User: Which surface does this 74-residue helical minibinder cover on translation initiation factor IF-3 from Candidatus Azambacteria?

Target: MLPRPRLNNQIRVPQVRLIDETGTSVGIVDIKTALEMAYEKKLDLVEISPKAVPPVARIIDFGKFQYQQEKQLRKQKTKHKAAGLKLIKISLGIAENDAMIKIKKLVEFLESGHKVKVDMFLRGRERANKDFAEEKFKKFLLMIAVPYKTEQSLKKLPTGFNVVLSR

Starting binder: SKSAFEQMREALREAESASEVLDAFREIIDENEEFGLWDELMLDSLEAVAETEGDDEVARRFLSAFIDDMEDRQ

Structure prediction before any mutation:
């Protein structure tokens, strides 16, 4: 279901913690100041976290955001109908216990008939040691103790590796 | 199996820092189809708050409110 947050003058609190249009937290401001900043940028003030104290609000183009949400939801429905794709993310520094938990989830997804994308995102200096990272990625895949098919062979990206598996 | 919200609450209790909680929340969101762009926007916003605060306990309070806000939308 699409969210219906409070916008602009619907926000009835005296102060908010404001995040500006660049994504930077600017601190606690009164609601009038927050509304003026949004107005000057021709954007909307959107209440992100009403239960925070003070509530968190963000300056964005809400109409554009809603359009992007509707577009993503249509894609998810199509993907759901076609036996959806599940994502398993791992880090280069993943601990053995965490790796075993991820493998358990991966196996459960495969056995349920899902396709699974296994994705390793490399941060900063990790990208300088891709041979080591690739070896770790392949070692993770060897932990899969059930039969599977490779729908997409290992893909090398500037930011890491991924593969898509199925049963 | 545990709901995504139960997993988030567990991460909040067990993690040693707000940064670790944020990493766990992003991983949980990435693993579950029920979450979308709104949930990502909320988490990005709380990450920005956490970076500005510097105080781990304050950041954790915002992350706790995040779980409650997401759960209320169901």
């Amino acid at each position: 279901m699409l969210p219906r947050p409070r916008l602009n003058n619907q926000i009835r609190v005296p102060q908010v913690r404001l995040i500006d249009e660049t994504g930077t937290s600017v601190g606690i401001v009164d609601i009038k100041t927050a509304l003026e900043m949004a107005y000057e940028k021709k954007l909307d003030l959107v209440e992100i976290s009403p239960k925070a104290v003070p509530p968190v609000a963000r300056i964005i183009d809400f109409g554009k955001f809603q359009y992007q949400q509707e577009k993503q939801l249509r894609k998810q429905k199509t993907k759901h109908k076609a036996a959806g794709l599940k994502l398993i993310k791992i880090s280069l520094g993943i601990a053995e216990n965490d790796a075993m938990i991820k493998i358990k989830k991966l196996v459960e997804f495969l056995e349920s008939g899902h396709k699974v994308k296994v994705d390793m995102f490399l941060r900063g200096r990790e990208r300088a040691n891709k041979d080591f990272a690739e070896e770790k990625f392949k070692k993770f895949l060897l932990m899969i103790a059930v039969p599977y098919k490779t729908e997409q062979s290992l893909k090398k990206l500037p930011t890491g590796f991924n593969v898509v598996l199925s049963r | 199996s545990k709901s995504a919200f139960e997993q988030m609450r567990e991460a909040l209790r067990e993690a040693e820092s707000a940064s670790e909680v944020l990493d766990a929340f992003r991983e949980i969101i990435d693993e579950n189809e029920e979450f979308g762009l709104w949930d990502e926007l909320m988490l990005d916003s709380l990450e920005a708050v956490a970076e500005t605060e510097g105080d781990d306990e304050v950041a954790r309070r915002f992350l706790s409110a995040f779980i409650d806000d997401m759960e209320d939308r169901q």

Expert: It covers a strand surface around target I19, I48 and R58, the helix bearing F65, and the loop around K51. Binder helix 3 lies across the strands and helix, while helix 4 meets the loop. All structures and binding effects here are computed predictions, not laboratory measurements.

User: The first variant makes the binder swaps S45T, L46V and T52A in helix 3. S45 hydrogen-bonds to target R58, L46 grazes V56, and T52 rests on S25. Would it bind more weakly than the start, or more strongly?

Expert: More strongly, by prediction, so it becomes the incumbent, the design that further swaps build on. T45 keeps the hydrogen bond and adds packing against target I19, I48 and R58, while binder A48 reaches I19. Threonine's extra methyl may help, but no swap is isolated.

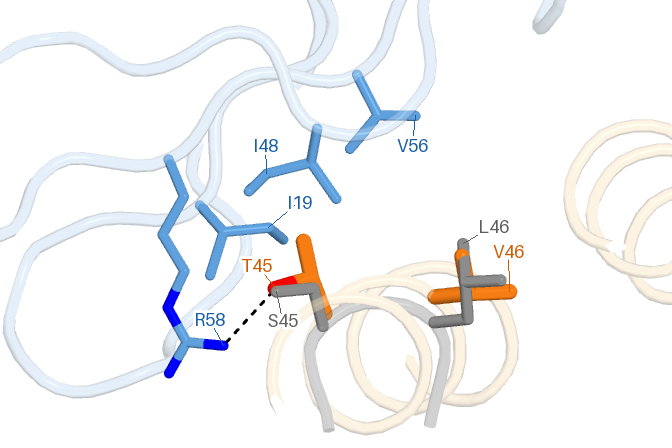
S45T and L46V, with old side chains gray, new ones orange, and target I19, I48, V56 and R58 blue. Dashes in these pictures mark polar contacts in a single prediction; the text goes by what most predictions agree on, which may be fewer bonds.

User: Binder E31 brushes target K102, E33 hydrogen-bonds to H80, M42 lies against I48, and D69 hydrogen-bonds to S49 and the K51 backbone. If we make E31L, E33K, M42K and D69E, do we lose affinity?

Expert: Yes, predicted affinity falls sharply, and the incumbent stays. No reliable pose emerges. A charge beside hydrophobic target I48 or an overlong acid at binder position 69 could be responsible.

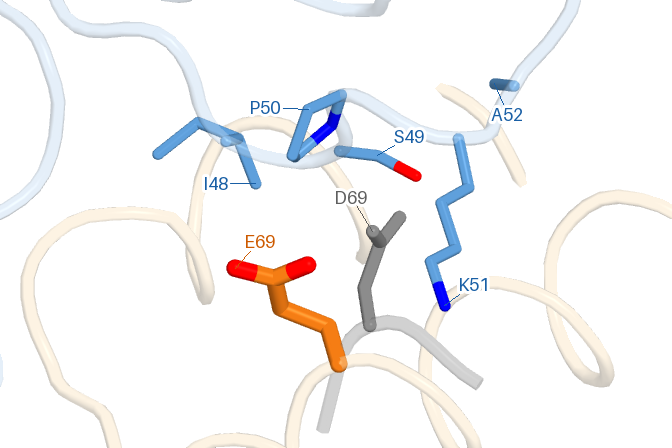
D69E overlaid on the earlier pose, with target S49, P50 and K51.

User: V49 in helix 3 sits against target R17, I19 and V56. True or false: V49M would boost affinity.

Expert: False; computed affinity goes down. Methionine keeps those partners, but binder F62 loses target A52 and V56, and binder D30 loses its salt bridge to K89. The longer side chain may crowd this corner.

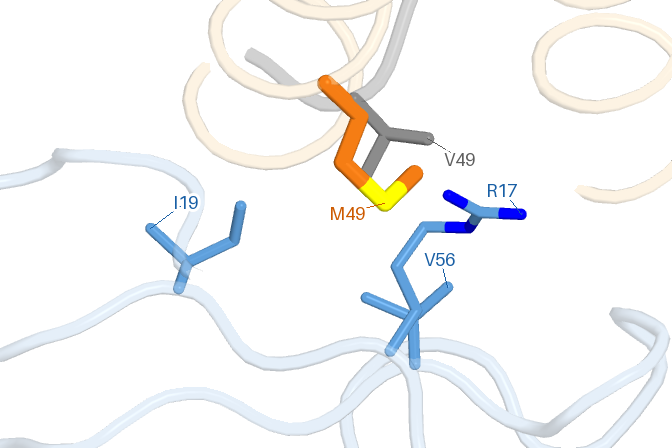
V49M with target R17, I19 and V56.

User: E27 in helix 2 skims target K102, and A65 in helix 4 contacts K51 and A52. Would you expect E27L with A65L to destabilise the complex?

Expert: No, modelled stability stays about the same, and neither swap is kept. L65 has alanine's partners and L27 grazes target L157. The pose shifts, trading contacts elsewhere, so the added hydrophobic bulk seems to buy little.

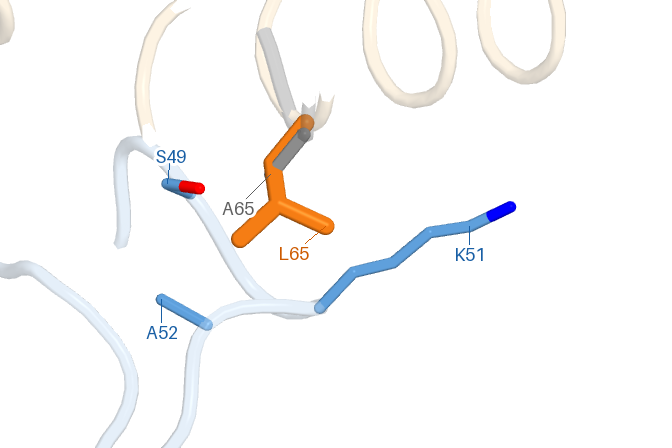
A65L with target S49, K51 and A52, the old binder overlaid on the new pose.

User: T45 touches target I19, I48 and R58. What happens to binding when the binder carries the reversal T45S?

Expert: Predicted binding stays roughly level, and T45 remains. Serine gives up the packing but still hydrogen-bonds to target R58, suggesting that the methyl alone does not explain the first variant's gain.

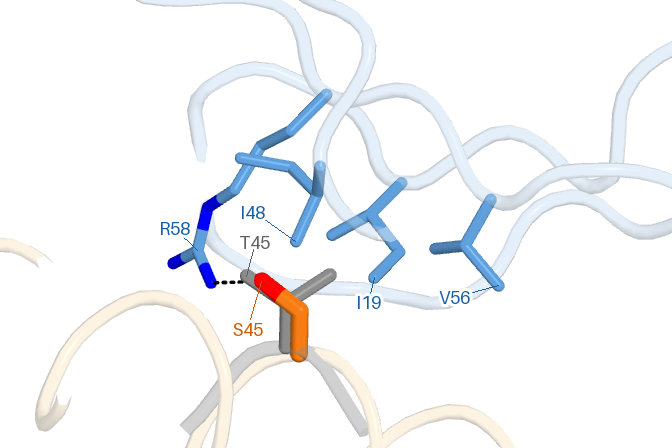
T45S with target I19, I48, V56 and R58.

User: D44 in helix 3 hardly reaches target R58, while F62 in helix 4 rests on R17, A52 and V56. Is the effect of D44S with F62L on affinity positive, negative, or null?

Expert: Positive in the prediction, making this the incumbent. S44 hydrogen-bonds to target R58, while L62 only skims the ring's former partners. The new bond may outweigh the lost packing, though either swap could supply the gain.

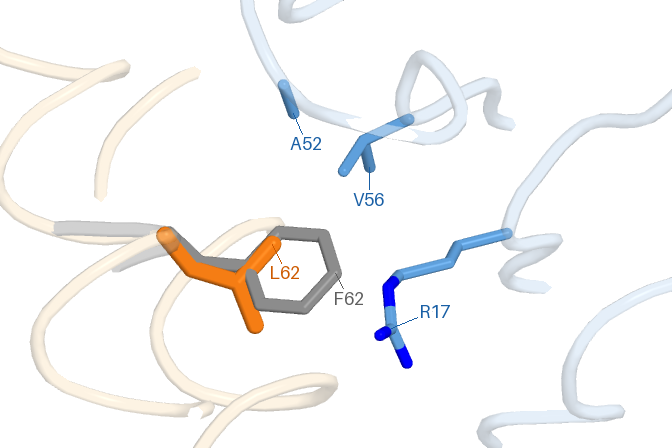
F62L with target R17, A52 and V56, the old binder overlaid on the new pose.

User: Binder S1 has no lasting contact, T45 hydrogen-bonds to target R58 beside I19 and I48, and D68 grazes K51. Would a variant with S1E, T45E and D68Y bind more weakly than the incumbent, or more strongly?

Expert: Much more weakly, the prediction says, with no dependable pose. Glutamate might pair with arginine, but it is plausibly too long and charged to fit beside the target's isoleucines. The other swaps could also contribute.

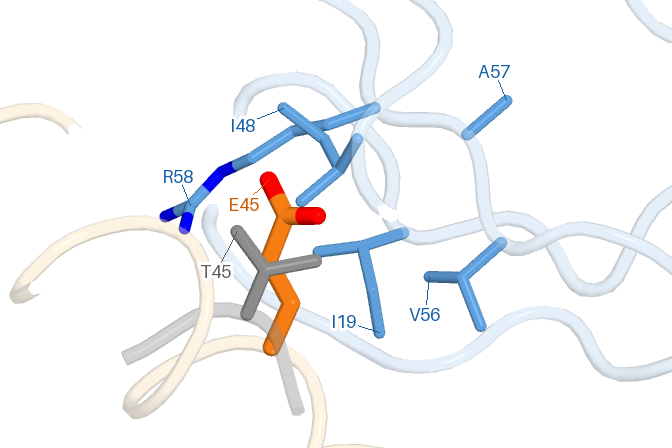
T45E overlaid on the earlier pose, with target I19, I48 and R58.

User: M42 in helix 3 leans on target I48. If we make M42Q, do we lose affinity?

Expert: Yes, modelled affinity falls. Glutamine still touches target I48 and even hydrogen-bonds to its backbone, but the pose shifts and binder T45 loses packing against I19 and R58. A nonpolar side chain apparently seats the helix better.

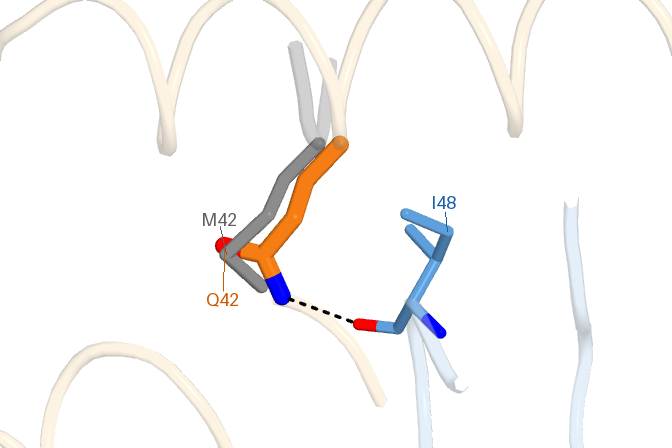
M42Q with target I48, the old binder overlaid on the new pose.

User: L41 in helix 3 nestles among target I48, R58 and F65, and binder D68 brushes K51. True or false: L41G with D68F would boost affinity.

Expert: False; predicted affinity drops steeply. F68 lies against target K51, but G41 scarcely reaches R58, the pose moves, and binder S44 loses its hydrogen bond. Glycine probably leaves a cavity and may loosen the helix, though its effect is not isolated.

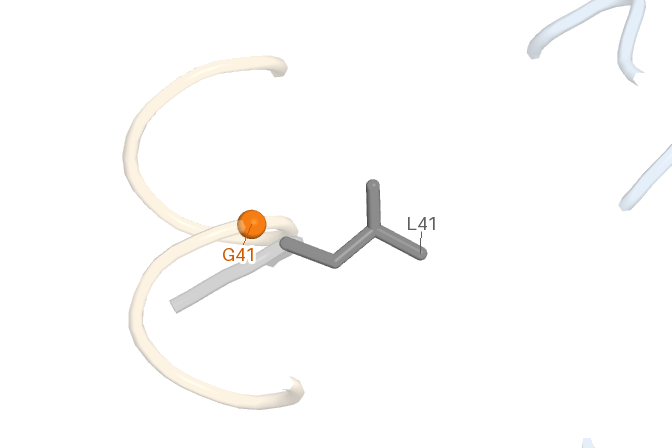
L41G, the old binder overlaid on the new pose, with no target residue near enough to draw.

User: K2, in the binder's opening loop, has no stable target contact. Would you expect K2R to destabilise the complex?

Expert: No, computed stability is about the same, so K2 stays. Arginine keeps the charge and likewise finds no partner. The pose shifts and binder E31 gains a salt bridge to target K117, without evident benefit.

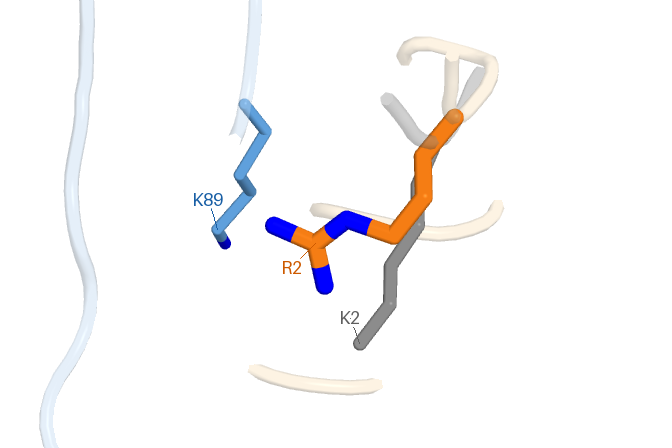
K2R with target K89, the old binder overlaid on the new pose.

User: F66 in helix 4 only grazes target S49. What happens to binding with F66L?

Expert: Binding is predicted to improve, and this variant becomes the incumbent. Leucine touches target S49 just as lightly, so the contacts do not explain the gain.

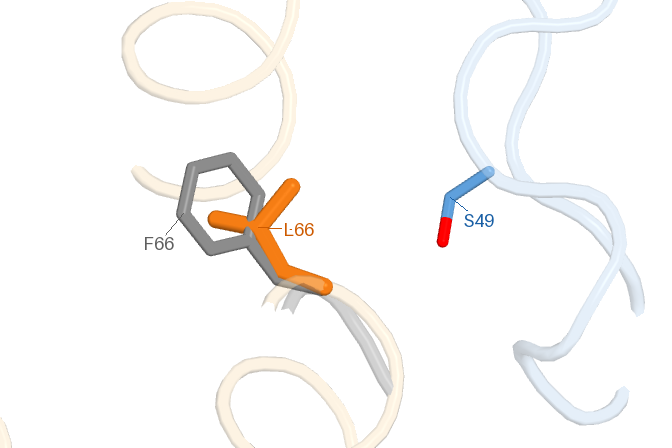
F66L with target S49, the old binder overlaid on the new pose.

User: Binder D30 now has no steady partner. In helix 3, L37 contacts target F65, Q68, Q69 and Q72, and W38 contacts target P3, P5, V46, I48 and F65. Is the effect of D30K, L37S and W38V positive, negative, or null?

Expert: Strongly negative for predicted affinity. In a shifted pose, S37 keeps only target F65 and Q69, V38 reaches only target P5 and F62, and K30 stays unengaged. Shrinking both hydrophobic side chains likely removes an anchor.

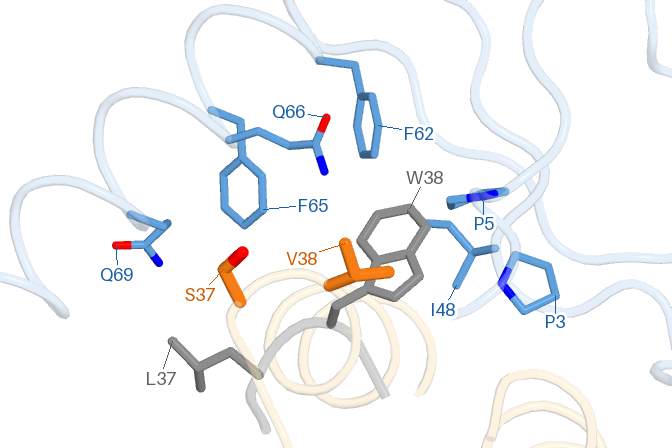
W38V and L37S with target P3, P5, I48, F62, F65 and Q69.

User: Binder V46 skims target S49, and L62 skims R17, A52 and V56. Would V46A with L62F bind more weakly than the incumbent, or more strongly?

Expert: Far more weakly, as modelled. The restored ring meets target A52 and V56, but binder T45 and V49 both lose I19, and T45 stops packing against R58. A46 has no lasting contact. Together, the swaps may alter how helix 3 sits.

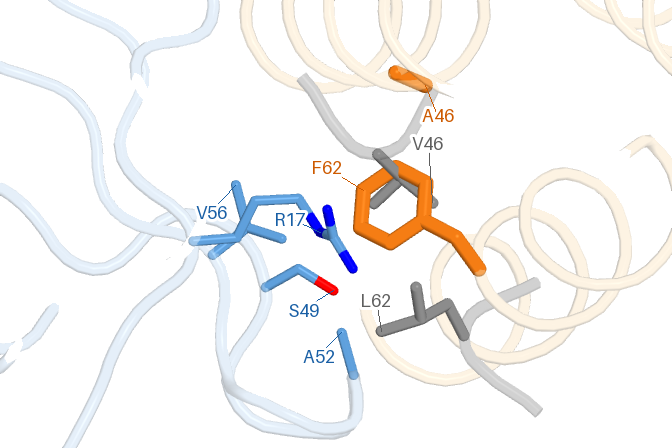
L62F and V46A with target R17, S49, A52 and V56.

User: In helix 4, A65 contacts target K51 and A52, D69 hydrogen-bonds to S49 and the K51 backbone, and D72 forms a salt bridge with K51. If we make A65M, D69E and D72W, do we lose affinity?

Expert: Yes, a large loss is expected. M65 keeps only target A52, E69 keeps only P50, and W72 hardly meets K51. Losing the hydrogen bonds and salt bridge probably releases the grip on this loop.

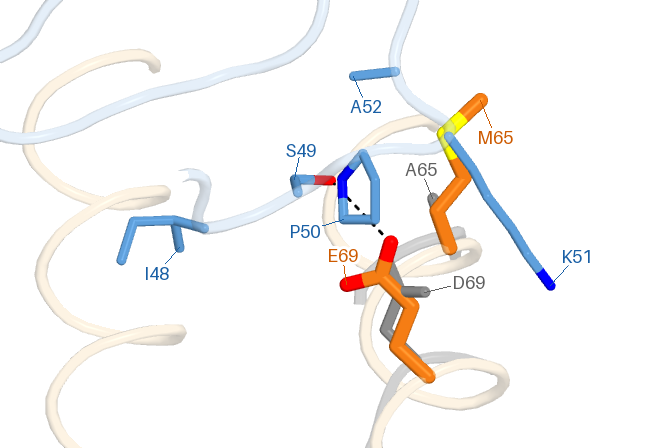
D69E and A65M with target S49, P50, K51 and A52, the old binder overlaid on the new pose.

User: Binder E31 and N32 lack steady contacts, while T45 sits against target I19, I48 and R58. True or false: E31F, N32I and T45Q would boost affinity.

Expert: False; computed affinity goes far down, and no trustworthy pose results. As with glutamate, position 45 may lack room for a long side chain, although both swaps come with others.

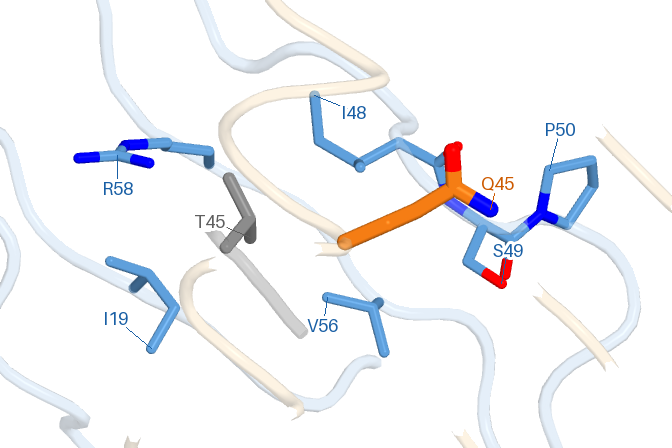
T45Q overlaid on the earlier pose, with target I19, I48 and R58.

User: Binder E16, in a loop, and L22, in helix 2, have no regular target partners. V49 rests on target I19, and R73 brushes M1 and P3. Would you expect E16P, L22V, V49A and R73Q to destabilise the complex?

Expert: No, the complex is predicted to be stabilised, and this becomes the incumbent. Binder A49 and L62 now lie against target R17, Q73 grazes P3, and P16 and V22 remain unengaged. A smaller residue 49 may allow a closer fit, consistent with V49M, but the credit cannot be divided.

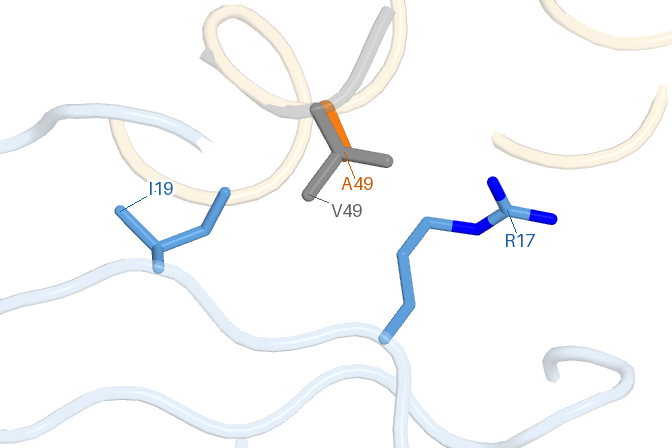
V49A with target R17 and I19, the old binder overlaid on the new pose.

User: Binder A24 grazes target T159, E31 touches K117, L41 contacts I48, R58 and F65, and D69 holds S49 through K51. What happens to binding with A24K, E31H, L41N and D69G?

Expert: Modelled binding deteriorates severely. The binder adopts a different pose in which none of the new residues holds a contact. Removing both the central leucine and the aspartate's hydrogen bonds is the likely cause.

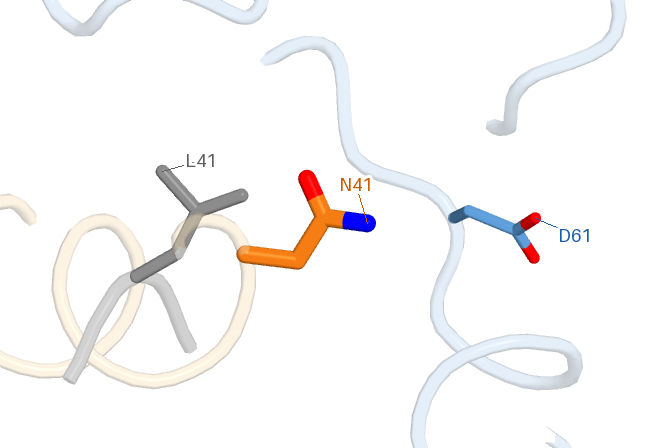
L41N with target D61, the old binder overlaid on the new pose.

User: E10 in helix 1 rests on target R123, and binder S44 hydrogen-bonds to R58. Is the effect of E10D with S44L positive, negative, or null?

Expert: Heavily negative in the prediction, with no credible pose. Leucine cannot make serine's hydrogen bond and may crowd target R58, though the shorter acid could matter too.

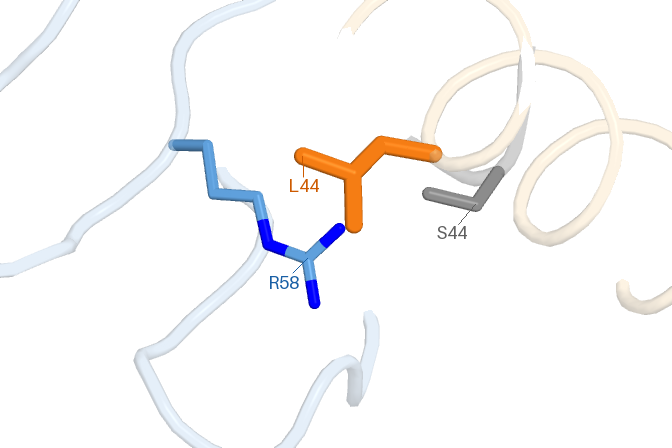
S44L overlaid on the earlier pose, with target R58.

User: Which design is best overall?

Expert: The incumbent carrying E16P, L22V, D44S, S45T, L46V, V49A, T52A, F62L, F66L and R73Q. It is predicted to bind far better than the start, with a confidently modelled interface.

Final binder: SKSAFEQMREALREAPSASEVVDAFREIIDENEEFGLWDELMLSTVEAAAEAEGDDEVARRLLSALIDDMEDQQ

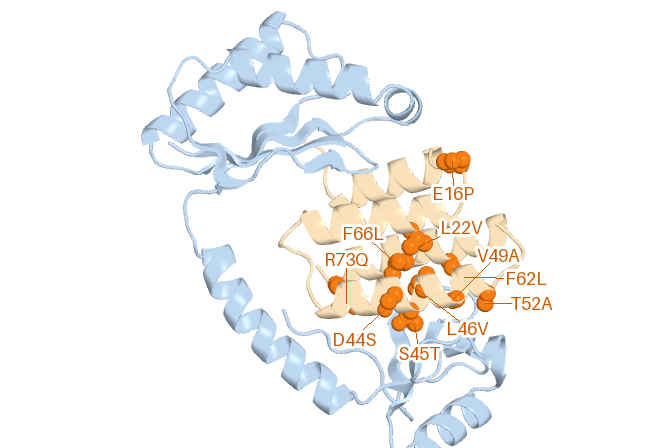
The final complex, with target pale blue, binder pale orange, and side chains changed from the start as orange spheres.

User: What does this target want from a binder?

Expert: The predictions favor large hydrophobic side chains on helix 3, with L37, W38, L41 and M42 covering the patch around target I48 and F65. Beside them, they favor small hydroxyl residues at binder positions 44 and 45 to hydrogen-bond with target R58, and a small residue at 49 near target R17. On helix 4, they favor leucines at 62 and 66, with D69 and D72 holding target S49 and K51.

They disfavor shrinking the hydrophobic anchors or making them polar, putting long side chains at binder positions 44, 45 or 49, and replacing D69, even with glutamate. Single swaps support the preferences at binder positions 42, 49 and 66, and show that serine serves about as well as threonine at 45. The rest is inferred from combined swaps.